The surface that this nanobody covers on Burkholderia ribosomal protein S14 is assembled from a strand near the start of the chain, a loop and strand in the middle, and a helix with its flanking loops near the end.

Target sequence: MNAHVQVLERSERLLVVRWVEPGRAHFGEQHWKPGRARHPGVCVLSGVQIAYGDEVFRPSGRPTPRNARAMILAVALDGADRARGSGA

Starting nanobody: EVQLVESGGRLVRTGGSLRLSCAASGRGSVINMMGWFRQAPGKEREVVAAIRWGSGTTWHADFVKGRFTISRDNAKNTVYLQMNSLKPEDTAVYYCAAIERDSSGIYNRYWGQGTQVTVSS

Modelled complex:
């Protein structure tokens, strides 16, 4: 996997993702939306195989980003404490 | 934040077995998944196996075809990779990885320093 991926923020309907793929793409705060996988693939965060119909997050936005086919399995983010310091 | 320490890589003969270990330590963070990746010279790093922290659900890459098994010891924050029926194409540096939510709420993937596995004819 060539890209360095961080999930900067998670809510039920949104991931904010930092994506650094040297020489190809850089997104400081890319919005990813929930959905179901419409093709098999590999989770870019965990490396785990994604099957058709798995719950995933995908890049959103216009114009269509170069990493539009990337997916993160929702279960790769499960088990985390969702308590964020809202204030700070 | 999370520190990962692999061990167990060495030279083995074709058909042999090897068990890799990776202990995770760190403060104030929640591990979501752990796994093993490998990187042979001139190739990209590829996933070998992963285990979800909460459920213990495992995934294995197709190319290991039941030869490798990931497991974990919940109490020790340690994952293992049992490698059987080793082949020369399994020669690689094996990296432990963890997905962790740090104290700022950011999810990151962390890597160990790697352990060399060499399978001779």
């Amino acid at each position: 996997m060539n890209a360095h991926v961080q999930v900067l923020e998670r809510s039920e309907r949104l991931l904010v993702v930092r994506w650094v793929e040297p020489g190809r793409a850089h997104f400081g705060e890319q919005h990813w939306k929930p959905g179901r996988a419409r093709h098999p693939g590999v989770c870019v965060l965990s490396g785990v195989q994604i099957a058709y119909g798995d719950e995933v997050f995908r890049p959103s936005g216009r114009p269509t980003p170069r990493n539009a086919r990337a997916m993160i399995l929702a279960v790769a983010l499960d088990g985390a404490d969702r308590a964020r310091g809202s204030g700070a | 934040e999370v520190q990962l320490v692999e061990s167990g890589g060495r030279l083995v003969r074709t058909g042999g077995s090897l068990r890799l270990s990776c202990a995770a330590s760190g403060r104030g963070s929640v591990i979501n998944m752990m796994g093993w990746f490998r990187q042979a010279p001139g190739k990209e790093r590829e996933v070998v196996a992963a285990i979800r922290w909460g459920s213990g659900t495992t995934w294995h890459a197709d190319f290991v075809k039941g030869r490798f098994t990931i497991s974990r010891d919940n109490a020790k924050n340690t994952v293992y990779l049992q490698m059987n029926s080793l082949k020369p194409e399994d020669t690689a540096v094996y990296y432990c990885a963890a997905i962790e939510r740090d104290s700022s709420g950011i999810y990151n993937r962390y890597w160990g320093q790697g352990t060399q596995v060499t399978v001779s004819s």

All structures and changes in binding here come from computation, not experiment. Numbering runs sequentially along each chain and follows no antibody scheme.

At the start, the binder's CDR3 lays Ile99 against target Leu45 and Ser46, Ile106 against Leu8, and Tyr107 against Val7 and Leu77, while its Asn108 and Arg109 supply hydrogen bonds. From CDR1, Met33 meets target Ser46 and Ala76. From CDR2, Arg52 and Trp59 cover target Val75, and Arg52 forms a salt bridge with target Asp78. Each variant is built on and compared with the reference, meaning the best design so far.

Q: What does Arg101His, in CDR3, do to the starting design?

A: Predicted affinity is lower. Binder Arg101 has no lasting contact with the target, yet with histidine the model cannot place the nanobody reliably. The replacement shortens the side chain and removes most of its charge, but the contacts do not explain the loss.

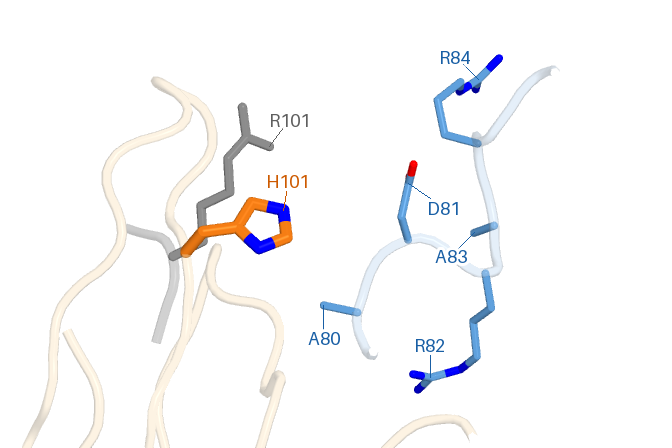
Arg101His near target residues Ala80 to Arg84, with the old side chain in gray, the new one in orange and the target's residues in blue. These views use one predicted model apiece and draw its polar contacts as dashes; only those that persist from model to model count as bonds in the text.

Q: How does Ile99Leu + Arg109Tyr, both in CDR3, fare?

A: It comes out behind in the prediction. In the reference, both residues lean on target Leu45, and binder Arg109 hydrogen-bonds to the backbone of target Val44 and Leu45. The variant has no dependable pose. Tyrosine cannot reproduce arginine's array of donors, and leucine branches differently from isoleucine, so either could disturb the fit.

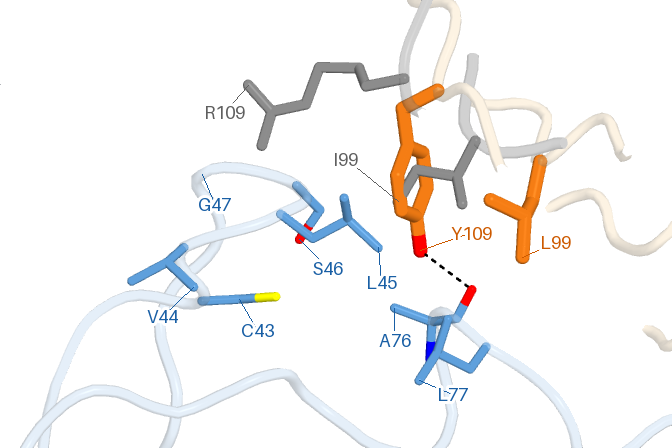
Ile99Leu + Arg109Tyr beside target Val44, Leu45 and Ser46.

Q: What about Asn32Asp in CDR1 + Ala50Ser in CDR2?

A: This variant is predicted to bind worse, and its placement is uncertain. Binder Asn32 hydrogen-bonds to the backbone of target Leu77 and Asp78, while binder Ala50 only grazes target Val48. Aspartate gives up the amide donor and could bring a negative charge close to Asp78, though the serine may share the blame.

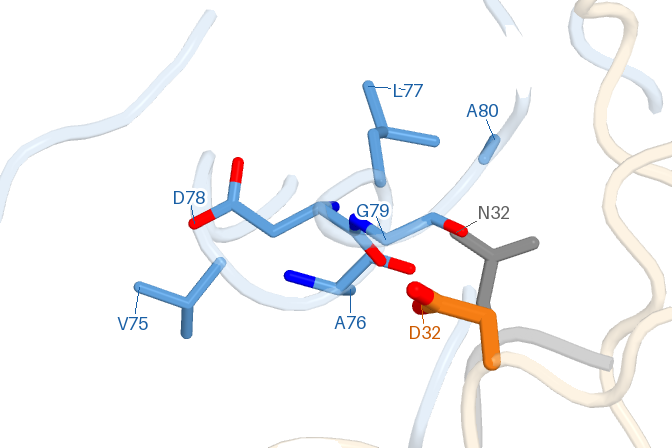
Asn32Asp, laid onto the reference pose, near target Leu77 and Asp78.

Q: What follows from Ile106Phe + Tyr107Lys, neighbors in CDR3?

A: By the model, binding is less likely. Binder Tyr107 pairs its backbone with target Val7, rests against Val7 and Leu77, and hydrogen-bonds to the Leu77 backbone. Lysine would bring a charge into that nonpolar setting, and phenylalanine adds bulk beside target Leu8. With no trustworthy pose for the variant, both explanations remain inferences.

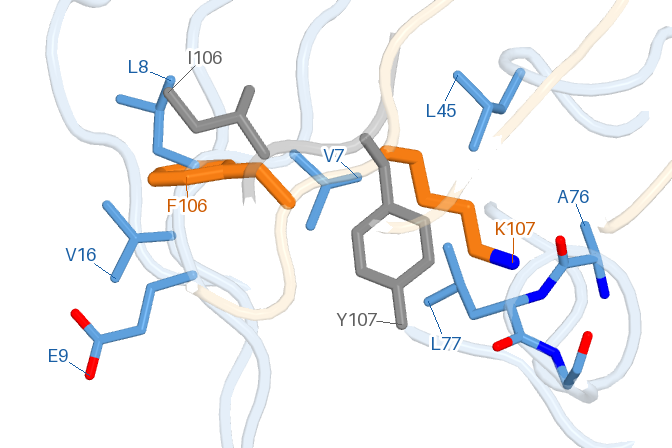
Ile106Phe + Tyr107Lys, laid onto the reference pose, with target Val7, Leu8 and Leu77.

Q: Where does Asn32Trp + Ile106Met stand?

A: It falls behind in the prediction and finds no settled position. A large indole may not fit where binder Asn32 meets the target backbone, and flexible methionine may cover target Leu8 less neatly than isoleucine. Their effects cannot be separated.

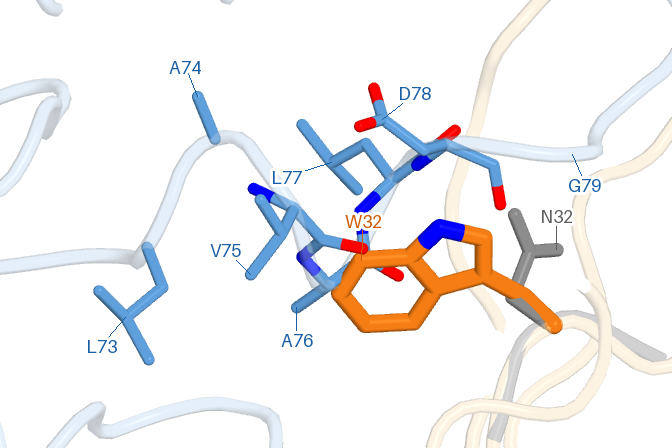
Asn32Trp, superposed on the reference pose, near target residues Val75 to Asp78.

Q: And Val30Ala in CDR1 + Tyr107Asn?

A: Predicted affinity is lower, with no reliable complex to inspect. Binder Val30 only brushes target Asp81, whereas binder Tyr107 spans target Val7 and Leu77. Losing the ring seems the likelier cause, since asparagine is much shorter and more polar, but the pair does not isolate it.

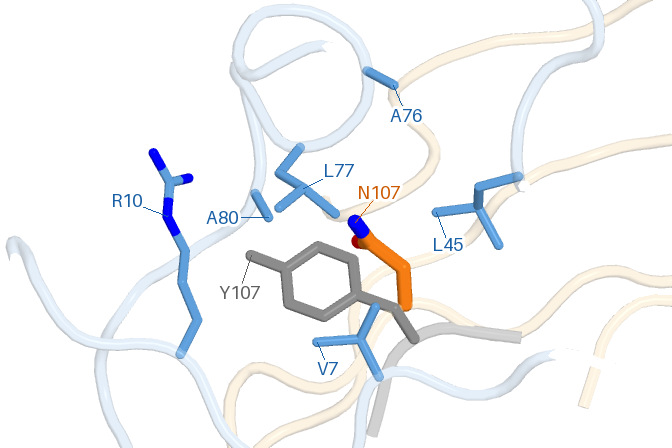
Tyr107Asn, laid onto the reference pose, among target Val7, Arg10 and Leu77.

Q: What happens with Val30Asn + Ile106Asp?

A: The nanobody is predicted to bind worse. Both replacements make nonpolar side chains polar, and aspartate would be a poor partner for target Leu8, which binder Ile106 covers. That is an inference from the old contacts, because the new pose is unresolved.

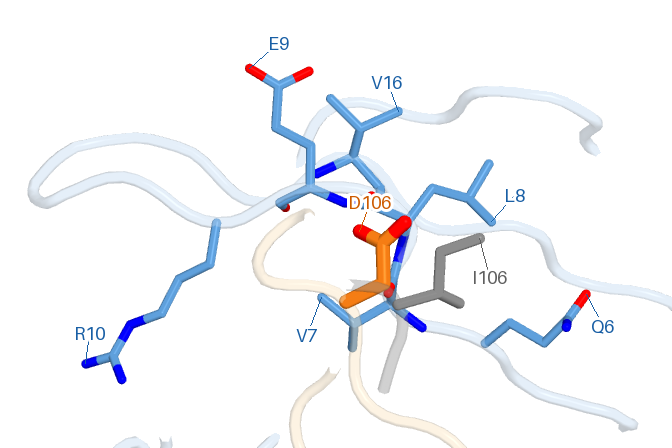
Ile106Asp, superposed on the reference pose, beside target Leu8 and Glu9.

Q: How does Arg101Leu + Tyr107Met compare?

A: It is less likely to bind, by the model, which gives it no firm placement. Methionine is nonpolar but lacks the flat ring and hydroxyl that binder Tyr107 presents to target Leu77. Position 101 may also contribute, since replacing it alone with histidine is unfavorable.

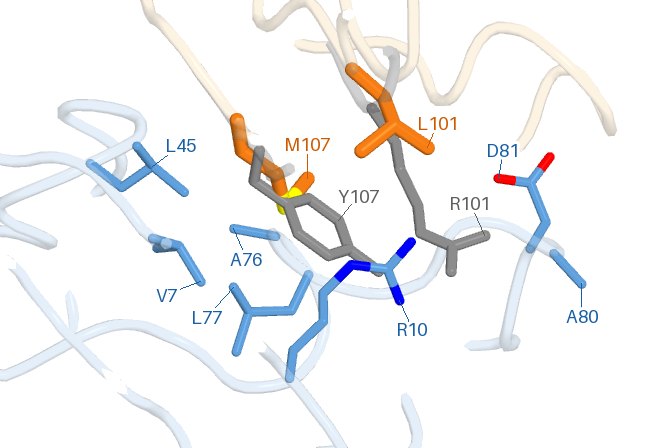
Arg101Leu + Tyr107Met with target Val7, Leu77, Ala80 and Asp81.

Q: What if the same positions take Arg101Phe + Tyr107Phe?

A: This too comes out behind in the prediction, with an uncertain pose. Phenylalanine keeps the ring at binder position 107 but has no hydroxyl to offer the backbone of target Leu77. Because binder Arg101 changes as well, the loss cannot be assigned to that hydroxyl.

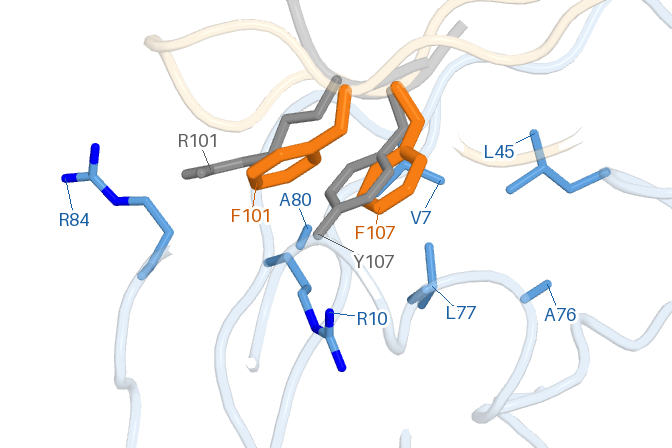
Arg101Phe + Tyr107Phe with target Val7, Leu77, Ala80 and Arg84.

Q: What is the effect of Gly105Met + Asn108Ser in CDR3?

A: Predicted affinity is about the same, and the starting design remains the reference. Serine preserves asparagine's hydrogen bond to target Gln6. Methionine, like glycine, only skims target Val7 and Leu8, adding a faint touch on Asp81. Elsewhere, binder Ile106 gains contact with target Gln6 while binder Asn32 loses its bonds to the target backbone, so small gains and losses may cancel.

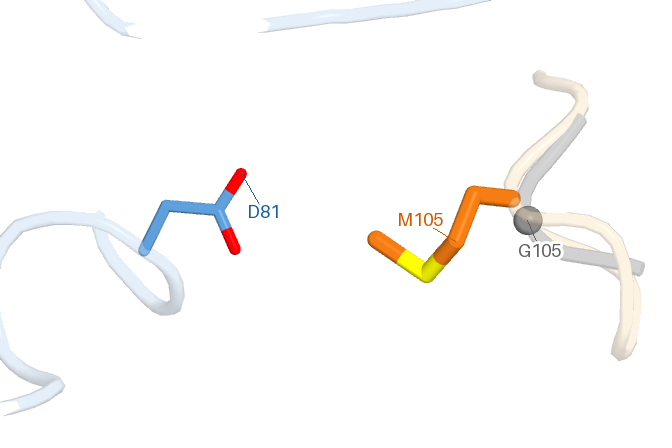
Gly105Met near target Asp81.

Q: How does Met33Gln in CDR1 + Ala50Gly in CDR2 turn out?

A: It is predicted to bind worse and cannot be positioned with confidence. Binder Met33 lies against target Ser46 and Ala76, where glutamine would offer similar length but a polar tip. Glycine removes a methyl group near target Val48 and may loosen the binder's backbone. Either could matter.

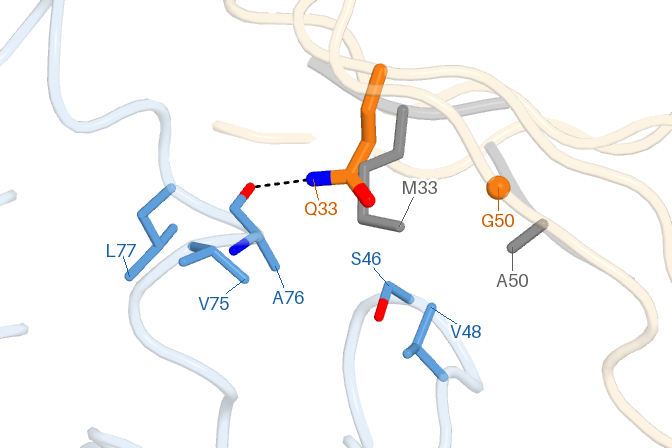
Met33Gln + Ala50Gly with target Ser46, Val48 and Ala76.

Q: What does Asn108Asp, in CDR3, do by itself?

A: Predicted affinity is far higher, and this variant becomes the reference. Asparagine hydrogen-bonds to target Gln6. Aspartate keeps that bond, sits more closely against Gln6 and also bonds to target His4. A carboxylate is a strong acceptor, which plausibly suits these neighboring donors better than neutral asparagine or serine does. Binder Arg52 also settles against target Asp78, while binder Asn32 loses its bonds to the target backbone, suggesting that those are dispensable.

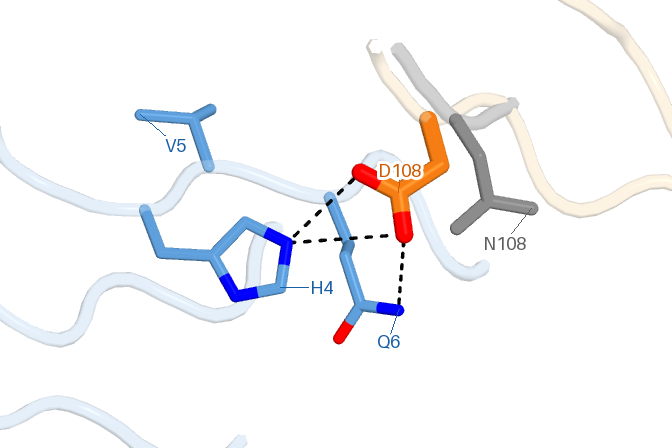
Asn108Asp beside target His4, Val5 and Gln6.

Q: With Asp108 in place, what comes of Asn32Ala + Arg52Leu?

A: The pair comes out ahead in the prediction and is carried forward. Binder Asn32 by now only brushes the target, and alanine makes contact with target Ala80. Binder Arg52 lies against target Asp78 and bonds to its backbone, whereas leucine rests on target Val75. The pose shifts, bringing binder Val30 onto Ala80 too. Nonpolar contact appears to suit this region, though neither replacement can take sole credit.

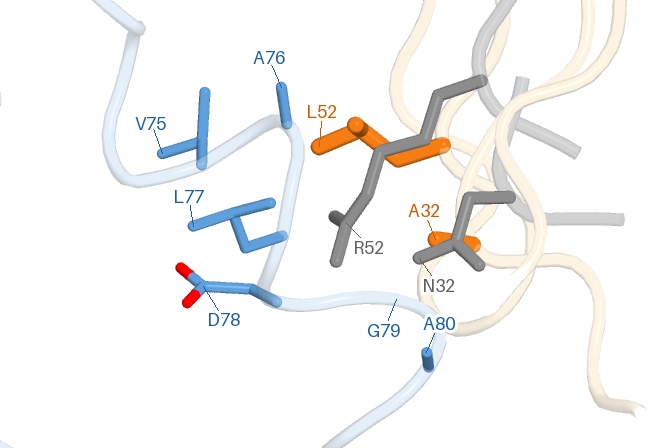
Asn32Ala + Arg52Leu with target Val75, Asp78 and Ala80.

Q: What about Leu52Thr in CDR2 + Glu100Val in CDR3?

A: This variant is predicted to bind better and becomes the reference. Threonine keeps the contact with target Val75, while binder position 100 has no persistent contact before or after. Binder Met33 gains target Val48, binder Trp59 trades target Gln49 for Leu73 and Val75, and a salt bridge that the previous reference makes between binder Arg101 and target Asp81 disappears. The smaller threonine may let its neighbors settle closer, but an indirect effect of removing glutamate is also possible.

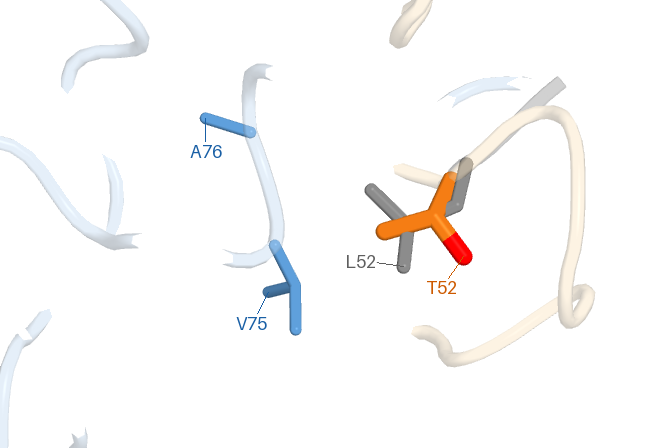
Leu52Thr beside target Val75 and Ala76.

Q: How does Thr52Ile + Tyr107Leu fare against that reference?

A: Its predicted affinity is lower. Isoleucine still meets target Val75. Leucine keeps the backbone pairing and contact with target Val7 and reaches Leu45, but gives up Arg10 and Leu77, including the hydrogen bond to the latter. Binder Ile106 gains target Gln6, while binder Met33 and Trp59 lose target Val48 and Leu73, respectively. Both the missing tyrosine and the extra bulk at position 52 are plausible causes.

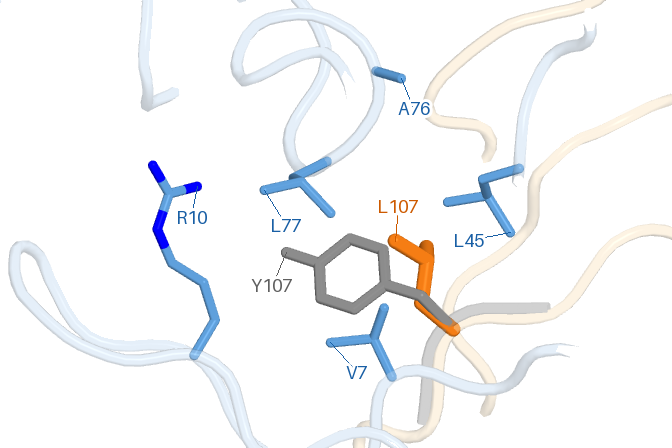
Tyr107Leu among target Val7, Arg10, Leu45 and Leu77.

Q: What results from Met33Ile in CDR1 + Asp102Thr in CDR3?

A: Binding is less likely, by the model. Binder Met33 reaches target Ser46, Val48 and Ala76, but the shorter, branched isoleucine retains only Ser46. Neither residue at binder position 102 holds a contact, and a bond gained between binder Arg109 and the backbone of target Val44 does not compensate. Lost reach is the simplest reading, although it is not isolated.

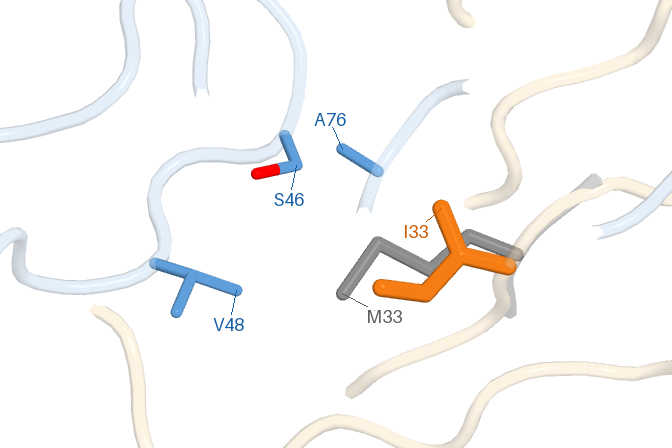
Met33Ile with target Ser46, Val48 and Ala76.

Q: Where does Tyr107Asn + Arg109Thr stand?

A: It comes out far behind in the prediction. Asparagine keeps the backbone pairing with target Val7 and still touches Leu77, but loses the packing against Val7 and Arg10 and the bond to the Leu77 backbone. Threonine, like arginine, bonds to the backbone of target Leu45. The contacts therefore point toward the tyrosine, without excluding a role for arginine's charge.

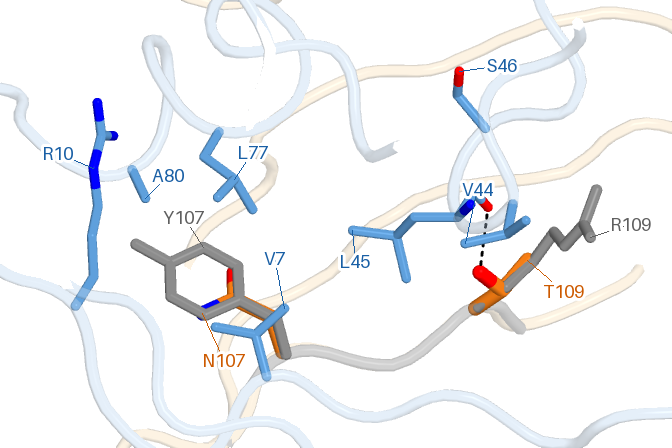
Tyr107Asn + Arg109Thr with target Val7, Arg10, Leu45 and Leu77.

The best design overall carries Asn32Ala + Arg52Thr + Glu100Val + Asn108Asp. It is predicted to bind far better than the start, and its interface is modelled with confidence.

Final nanobody: EVQLVESGGRLVRTGGSLRLSCAASGRGSVIAMMGWFRQAPGKEREVVAAITWGSGTTWHADFVKGRFTISRDNAKNTVYLQMNSLKPEDTAVYYCAAIVRDSSGIYDRYWGQGTQVTVSS

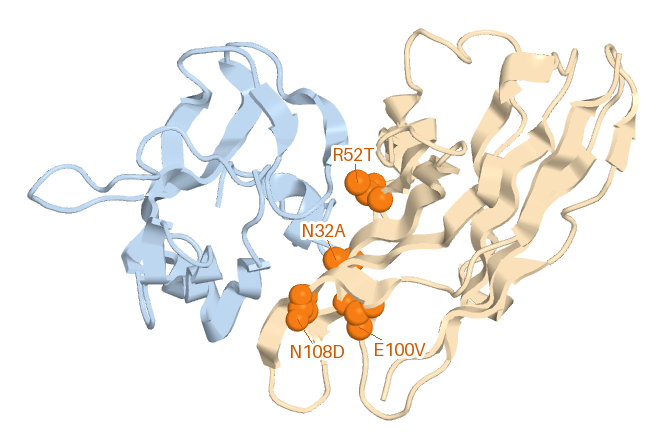
The whole final complex, with the target in pale blue, the binder in pale orange and the side chains that differ from the start as orange spheres.

Along the target's early strand, the predictions favor a nonpolar Ile106 over target Leu8, an Asp108 accepting hydrogen bonds from target His4 and Gln6, and a Tyr107 that joins target Val7 and Arg10 to Leu77. Asp108 is the only gain traced to a single replacement. At the middle loop, they favor keeping binder Ile99 against target Leu45 and Ser46, with binder Arg109 bonded to the backbone.

Around the helix, the favored binder has a long, unbranched Met33 reaching target Ser46, Val48 and Ala76, a broad Trp59 over target Val48, Leu73 and Val75, and compact residues alongside: Ala32, which ends up against target Leu77, and Thr52 on target Val75. Mostly from paired replacements, the predictions argue against giving up Tyr107, putting a charge at 106, making 33 polar or branched, or making 32 bulky or acidic. They also disfavor replacing binder Arg101, even though its contacts do not show why.